# Designing a minibinder against an AbrB family regulator

A tryptophan stands out among the strands of this binding site, flanked by greasy side chains and an arginine. It belongs to our target, an AbrB family transcriptional regulator from Paenibacillus.

Target sequence: MDRVGMVRDLDSLGRIVIPVDIRRRLGIGKHTAMEFWMTESGLIMRQCVGEVCTLCGELQNLTYFKNAWICIFCMNELKNKR

Starting binder: GKKYYVFVVDANDEEDRKLMLEAKEKYKGKNLGFNPYSSKSKLIVIMPADENLSAEEIIERIKKAIEEFIKLQ

The binder pairs two strands with the target's backbone and rests its second helix against that tryptophan, W37. The structures and binding effects here, however plausible, are predictions, not measurements. Each step makes several replacements in the current lead, the best binder so far, so their individual effects remain unknown.

## Step 1

Problem: Is predicted binding better after Y4->N, K40->E and I46->M, or not?

Solution: Not. It's far worse. Strand residue Y4 originally lies against target L10 and I16, strand residue I46 against target L43 and M45, and loop residue K40 against target Q60. The variant has no reliable placement, so lost hydrophobic packing is only a possible cause.

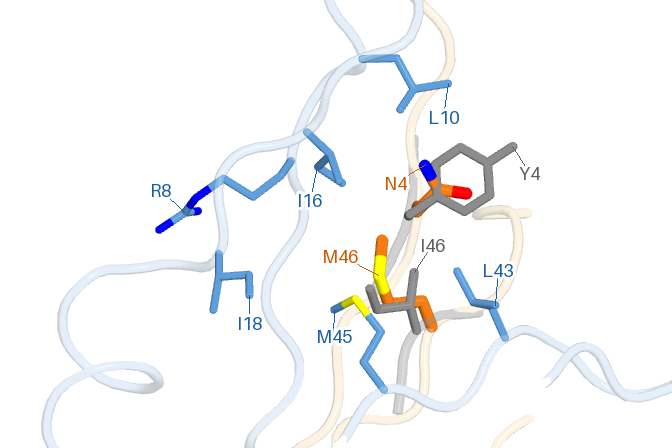
I46->M and Y4->N, with old side chains gray, new ones orange, and target residues including L10, I16, L43 and M45 blue. Throughout, dashed lines are the polar contacts of just the one model drawn; the description keeps to bonds found in a majority of the models.

## Step 2

Problem: Would K3->M and D10->Q be expected to raise or lower binding?

Solution: Lower it sharply, most likely. On the first strand and following loop, K3 and D10 form salt bridges with target D9 and R25, respectively. Neutral replacements cannot do that, though their actual contacts are uncertain.

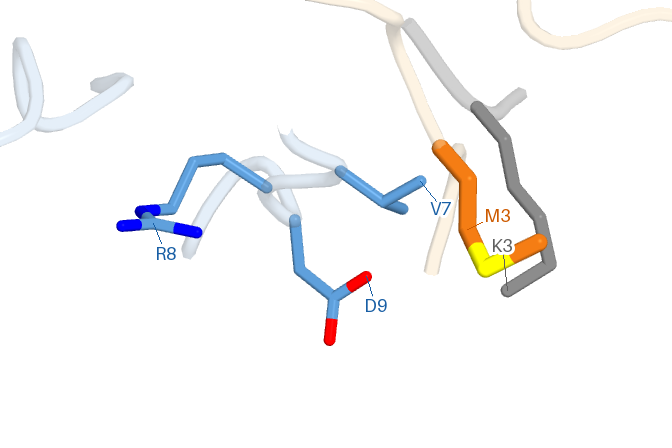
K3->M beside target V7 and D9.

## Step 3

Problem: Up, down, or flat: modelled binding after N35->H, K64->Q and A65->K?

Solution: Far down. Loop residue N35 hydrogen-bonds to target E58, while K64 and A65 sit on the second helix by target S41. Lysine might crowd alanine's spot, but no dependable complex emerges.

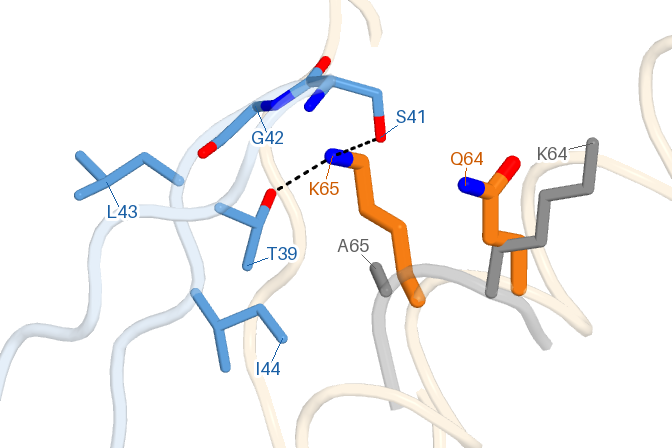
A65->K and K64->Q near target S41.

## Step 4

Problem: True or false: D10->E, S38->Y and K40->Y are predicted to favor binding.

Solution: False; they would disfavor it. In the binder's loops, D10 pairs with target R25, S38 grazes target E58 and Q60, and K40 also meets Q60. The charge at position 10 survives, but where the larger side chains settle is unclear.

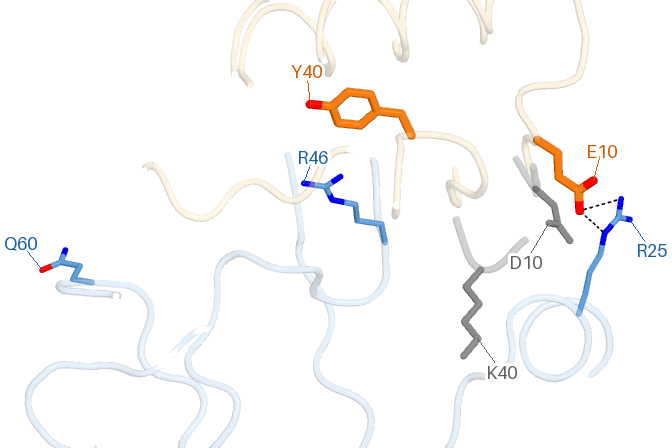
D10->E and K40->Y with target R25, R46 and Q60.

## Step 5

Problem: Weaker or stronger in prediction: the binder with Y5->E, V8->A and V45->I?

Solution: Stronger, making this the current lead. All three are strand positions. E5 keeps tyrosine's contacts and adds a hydrogen bond to the backbone of target G5. A8 retains target I22 and gains L26, while I45 stays against target I44. Alanine may let the strand settle closer to the target's helix.

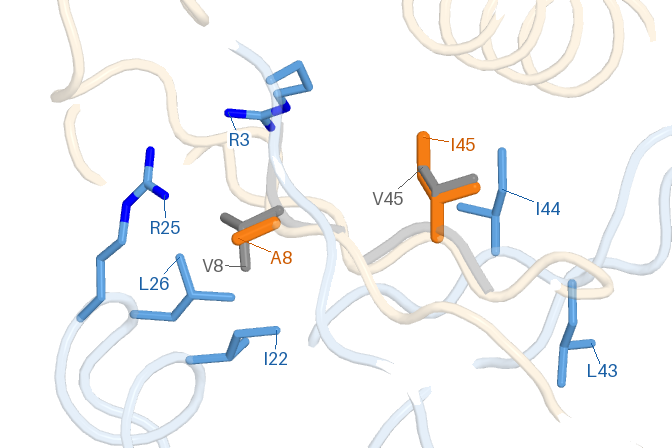
V8->A and V45->I with target I22, L26 and I44.

## Step 6

Problem: What consequence do V6->S, S38->A and K64->I have for computed binding?

Solution: It weakens. Serine preserves V6's backbone pairing but loses target I22, suggesting this patch prefers a nonpolar partner. A38 gives up a faint contact with target E58, and position 64 still skims target S41.

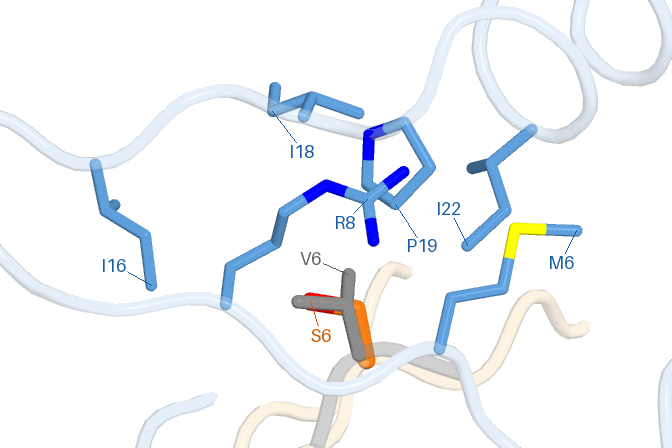
V6->S near target P19 and I22.

## Step 7

Problem: Is predicted binding better after K2->N and V9->F, or not?

Solution: Better, yes, and both carry forward. N2 keeps the backbone hydrogen bond to target L10. On the first strand, F9 rests against target R3, which valine hardly reaches. The ring plausibly offers arginine a broader surface.

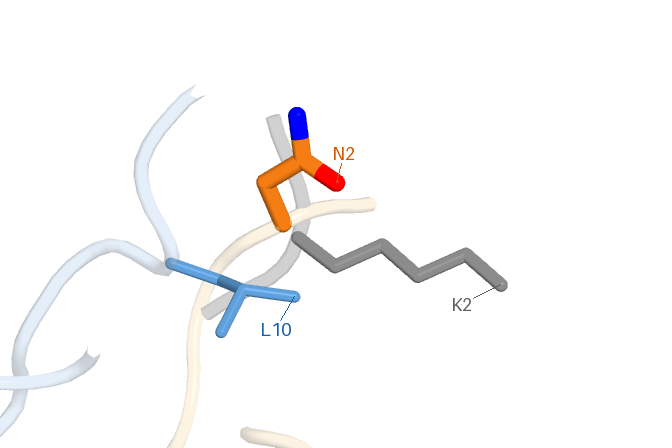
K2->N beside target L10.

## Step 8

Problem: Would E5->F, A8->V and D13->S be expected to raise or lower binding?

Solution: Lower it greatly, most likely. In the current lead, E5 meets target G5 and V7, A8 meets target I22 and L26, and loop residue D13 pairs with target R25. Serine cannot supply that salt bridge, but the new arrangement is uncertain.

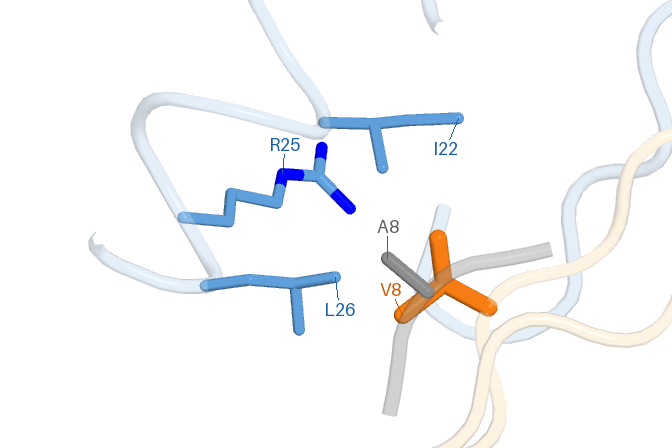
A8->V with target I22, R25 and L26.

## Step 9

Problem: Up, down, or flat: modelled binding after N35->W, M47->S and A65->W?

Solution: Far down. W65 adds a hydrogen bond to the backbone of target S41, but W35 loses asparagine's light contacts and binder K40 leaves target L59 and Q60. S47 remains marginal. The bulky rings may shift the binder.

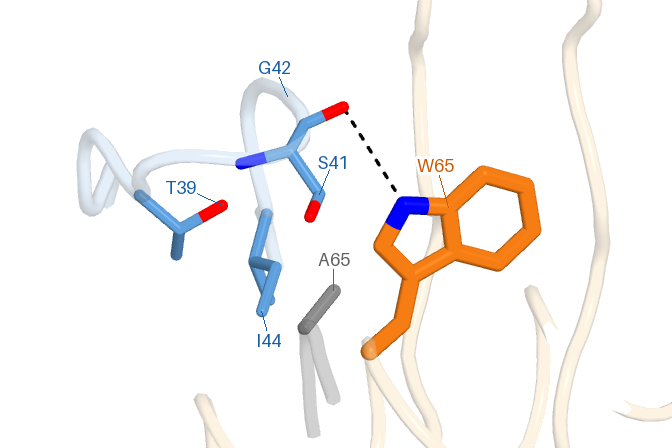
A65->W near target S41 and G42.

## Step 10

Problem: True or false: F7->E, S38->Y and Q73->G are predicted to favor binding.

Solution: False; they would strongly disfavor it. On the first strand, E7 gains a salt bridge with target R3 but loses the ring's packing against V4 and G5. Terminal G73 drops a hydrogen bond to target R46, and Y38 finds no lasting partner. The new charge pair apparently cannot compensate.

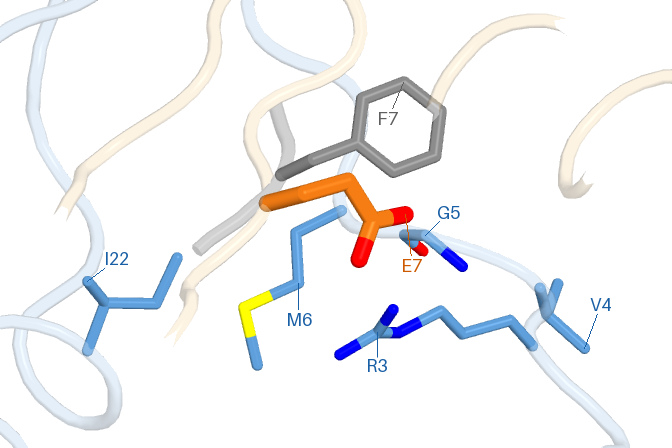
F7->E with target R3, V4 and G5.

## Step 11

Problem: Weaker or stronger in prediction: the binder with K42->E, K64->G and F69->Y?

Solution: Much weaker. Loop position 42 still touches target L26. Y69 keeps target W37 and I44, trading packing against R46 for a hydrogen bond. These modest changes explain little, though glycine may destabilize the second helix.

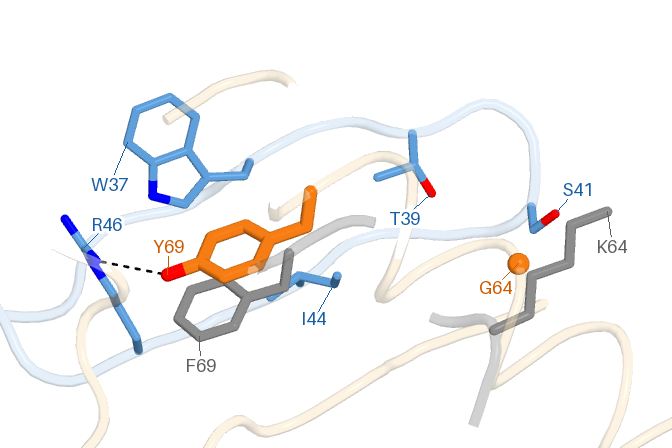
F69->Y and K64->G with target W37, S41 and R46.

## Step 12

Problem: What consequence do F7->D, D16->S and R61->Q have for computed binding?

Solution: It weakens. D7 exchanges packing along target R3, V4 and G5 for a hydrogen bond to G5's backbone. On the first helix, S16 forfeits salt bridges to target R3 and R25. Either loss could matter, while Q61 stays peripheral.

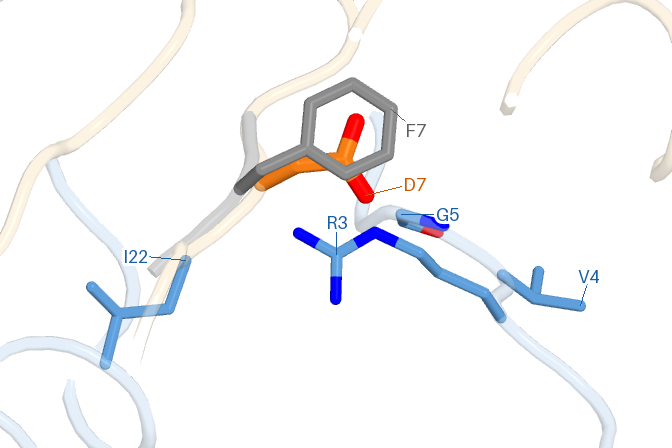
F7->D with target R3, V4 and G5.

## Step 13

Problem: Is predicted binding better after A11->G, S41->D and I62->L, or not?

Solution: Better, yes, giving a new current lead. Binder loop position 41, previously unengaged, forms a salt bridge with target R46. On the second helix, L62 leans on target R3, which isoleucine only brushes. Both gains may help; position 11 still lacks a steady contact.

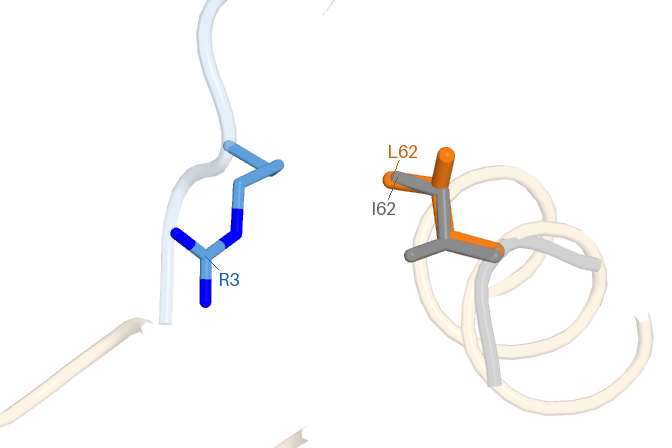
I62->L beside target R3.

## Step 14

Problem: Would K3->E and A8->V be expected to raise or lower binding?

Solution: Lower it greatly, most likely. E3 turns a salt bridge with target D9 into a probably repulsive meeting of negative charges. V8 keeps target I22 and L26 but loses alanine's backbone hydrogen bond to R25.

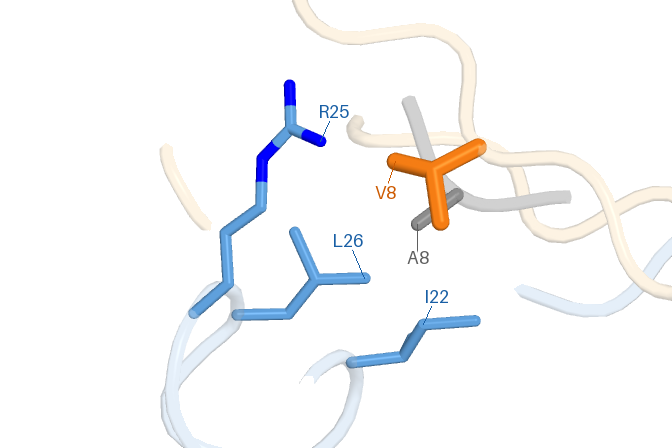
A8->V near target I22, R25 and L26.

## Step 15

Problem: Up, down, or flat: modelled binding after N2->K, A8->V and D13->S?

Solution: Down. K2 preserves backbone pairing, V8's backbone bonds to target R3 instead of R25, and S13 loses a glancing contact with R25. Binder D41 also loses its salt bridge to target R46, hinting at a wider shift.

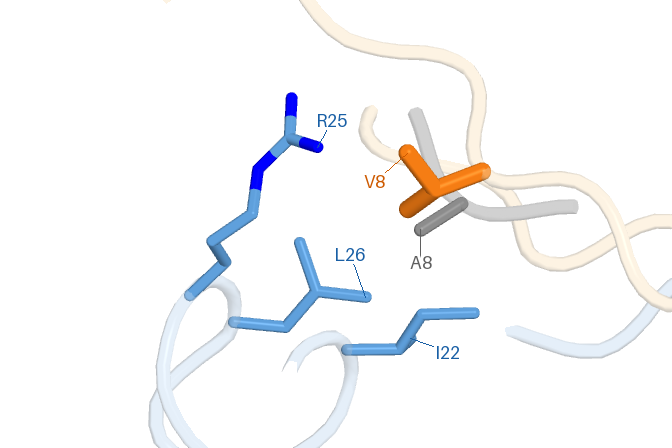
A8->V beside target I22, R25 and L26.

## Step 16

Problem: True or false: V6->L, A65->Y and F69->L are predicted to favor binding.

Solution: False; they would strongly disfavor it. L6 contacts target R8 and I16 instead of P19 and I22, and L69 loses target R46. Y65 extends to target G42 and I44, but extra reach apparently does not mean a better fit.

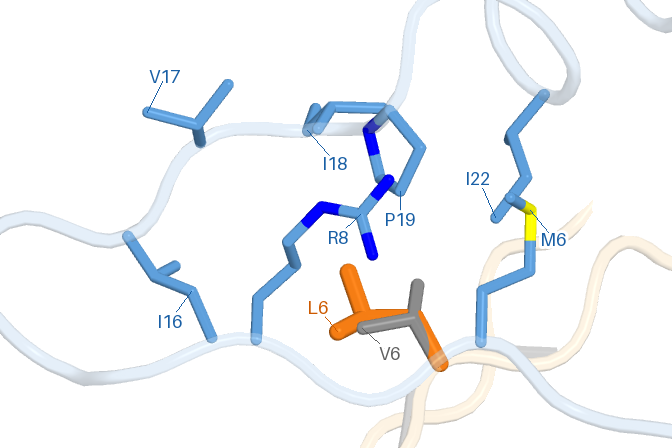
V6->L among target R8, I16, P19 and I22.

## What this target wants

The best design comes from step 13 and includes the replacements from steps 5 and 7. Its predicted binding is far better than the starting binder's.

Final binder: GNKYEVFAFDGNDEEDRKLMLEAKEKYKGKNLGFNPYSSKDKLIIIMPADENLSAEEIIERLKKAIEEFIKLQ

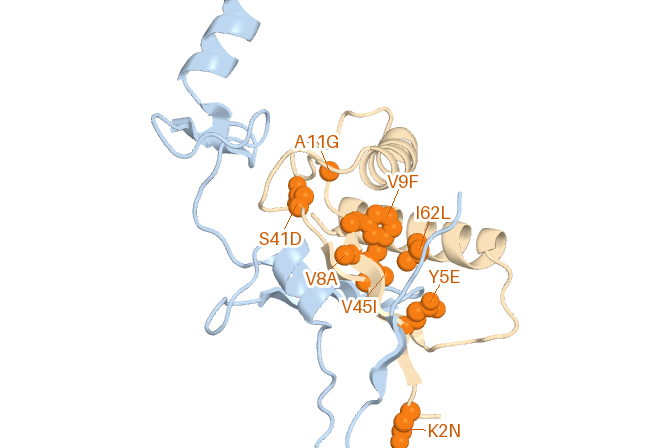
The final complex, with the target pale blue, the binder pale orange and side chains changed from the start as orange spheres.

The predictions favor two backbone-paired strands with hydrophobic support: binder Y4, V6 and F7 on the first, I44 and I46 on the second, and a small A8 facing target I22 and L26. On the binder's second helix, F69 and L72 cover target W37.

Around that core, they favor complementary charges: binder K3 for target D9, binder D16 for target R3 and R25, and binder D41 for target R46. Binder F9 and L62 give target R3 nonpolar surfaces to lie against.

With the caution that no replacement is tested alone, the predictions argue against acids at binder positions 3 and 7, serine or leucine at 6, valine at 8, and bulky side chains at 65.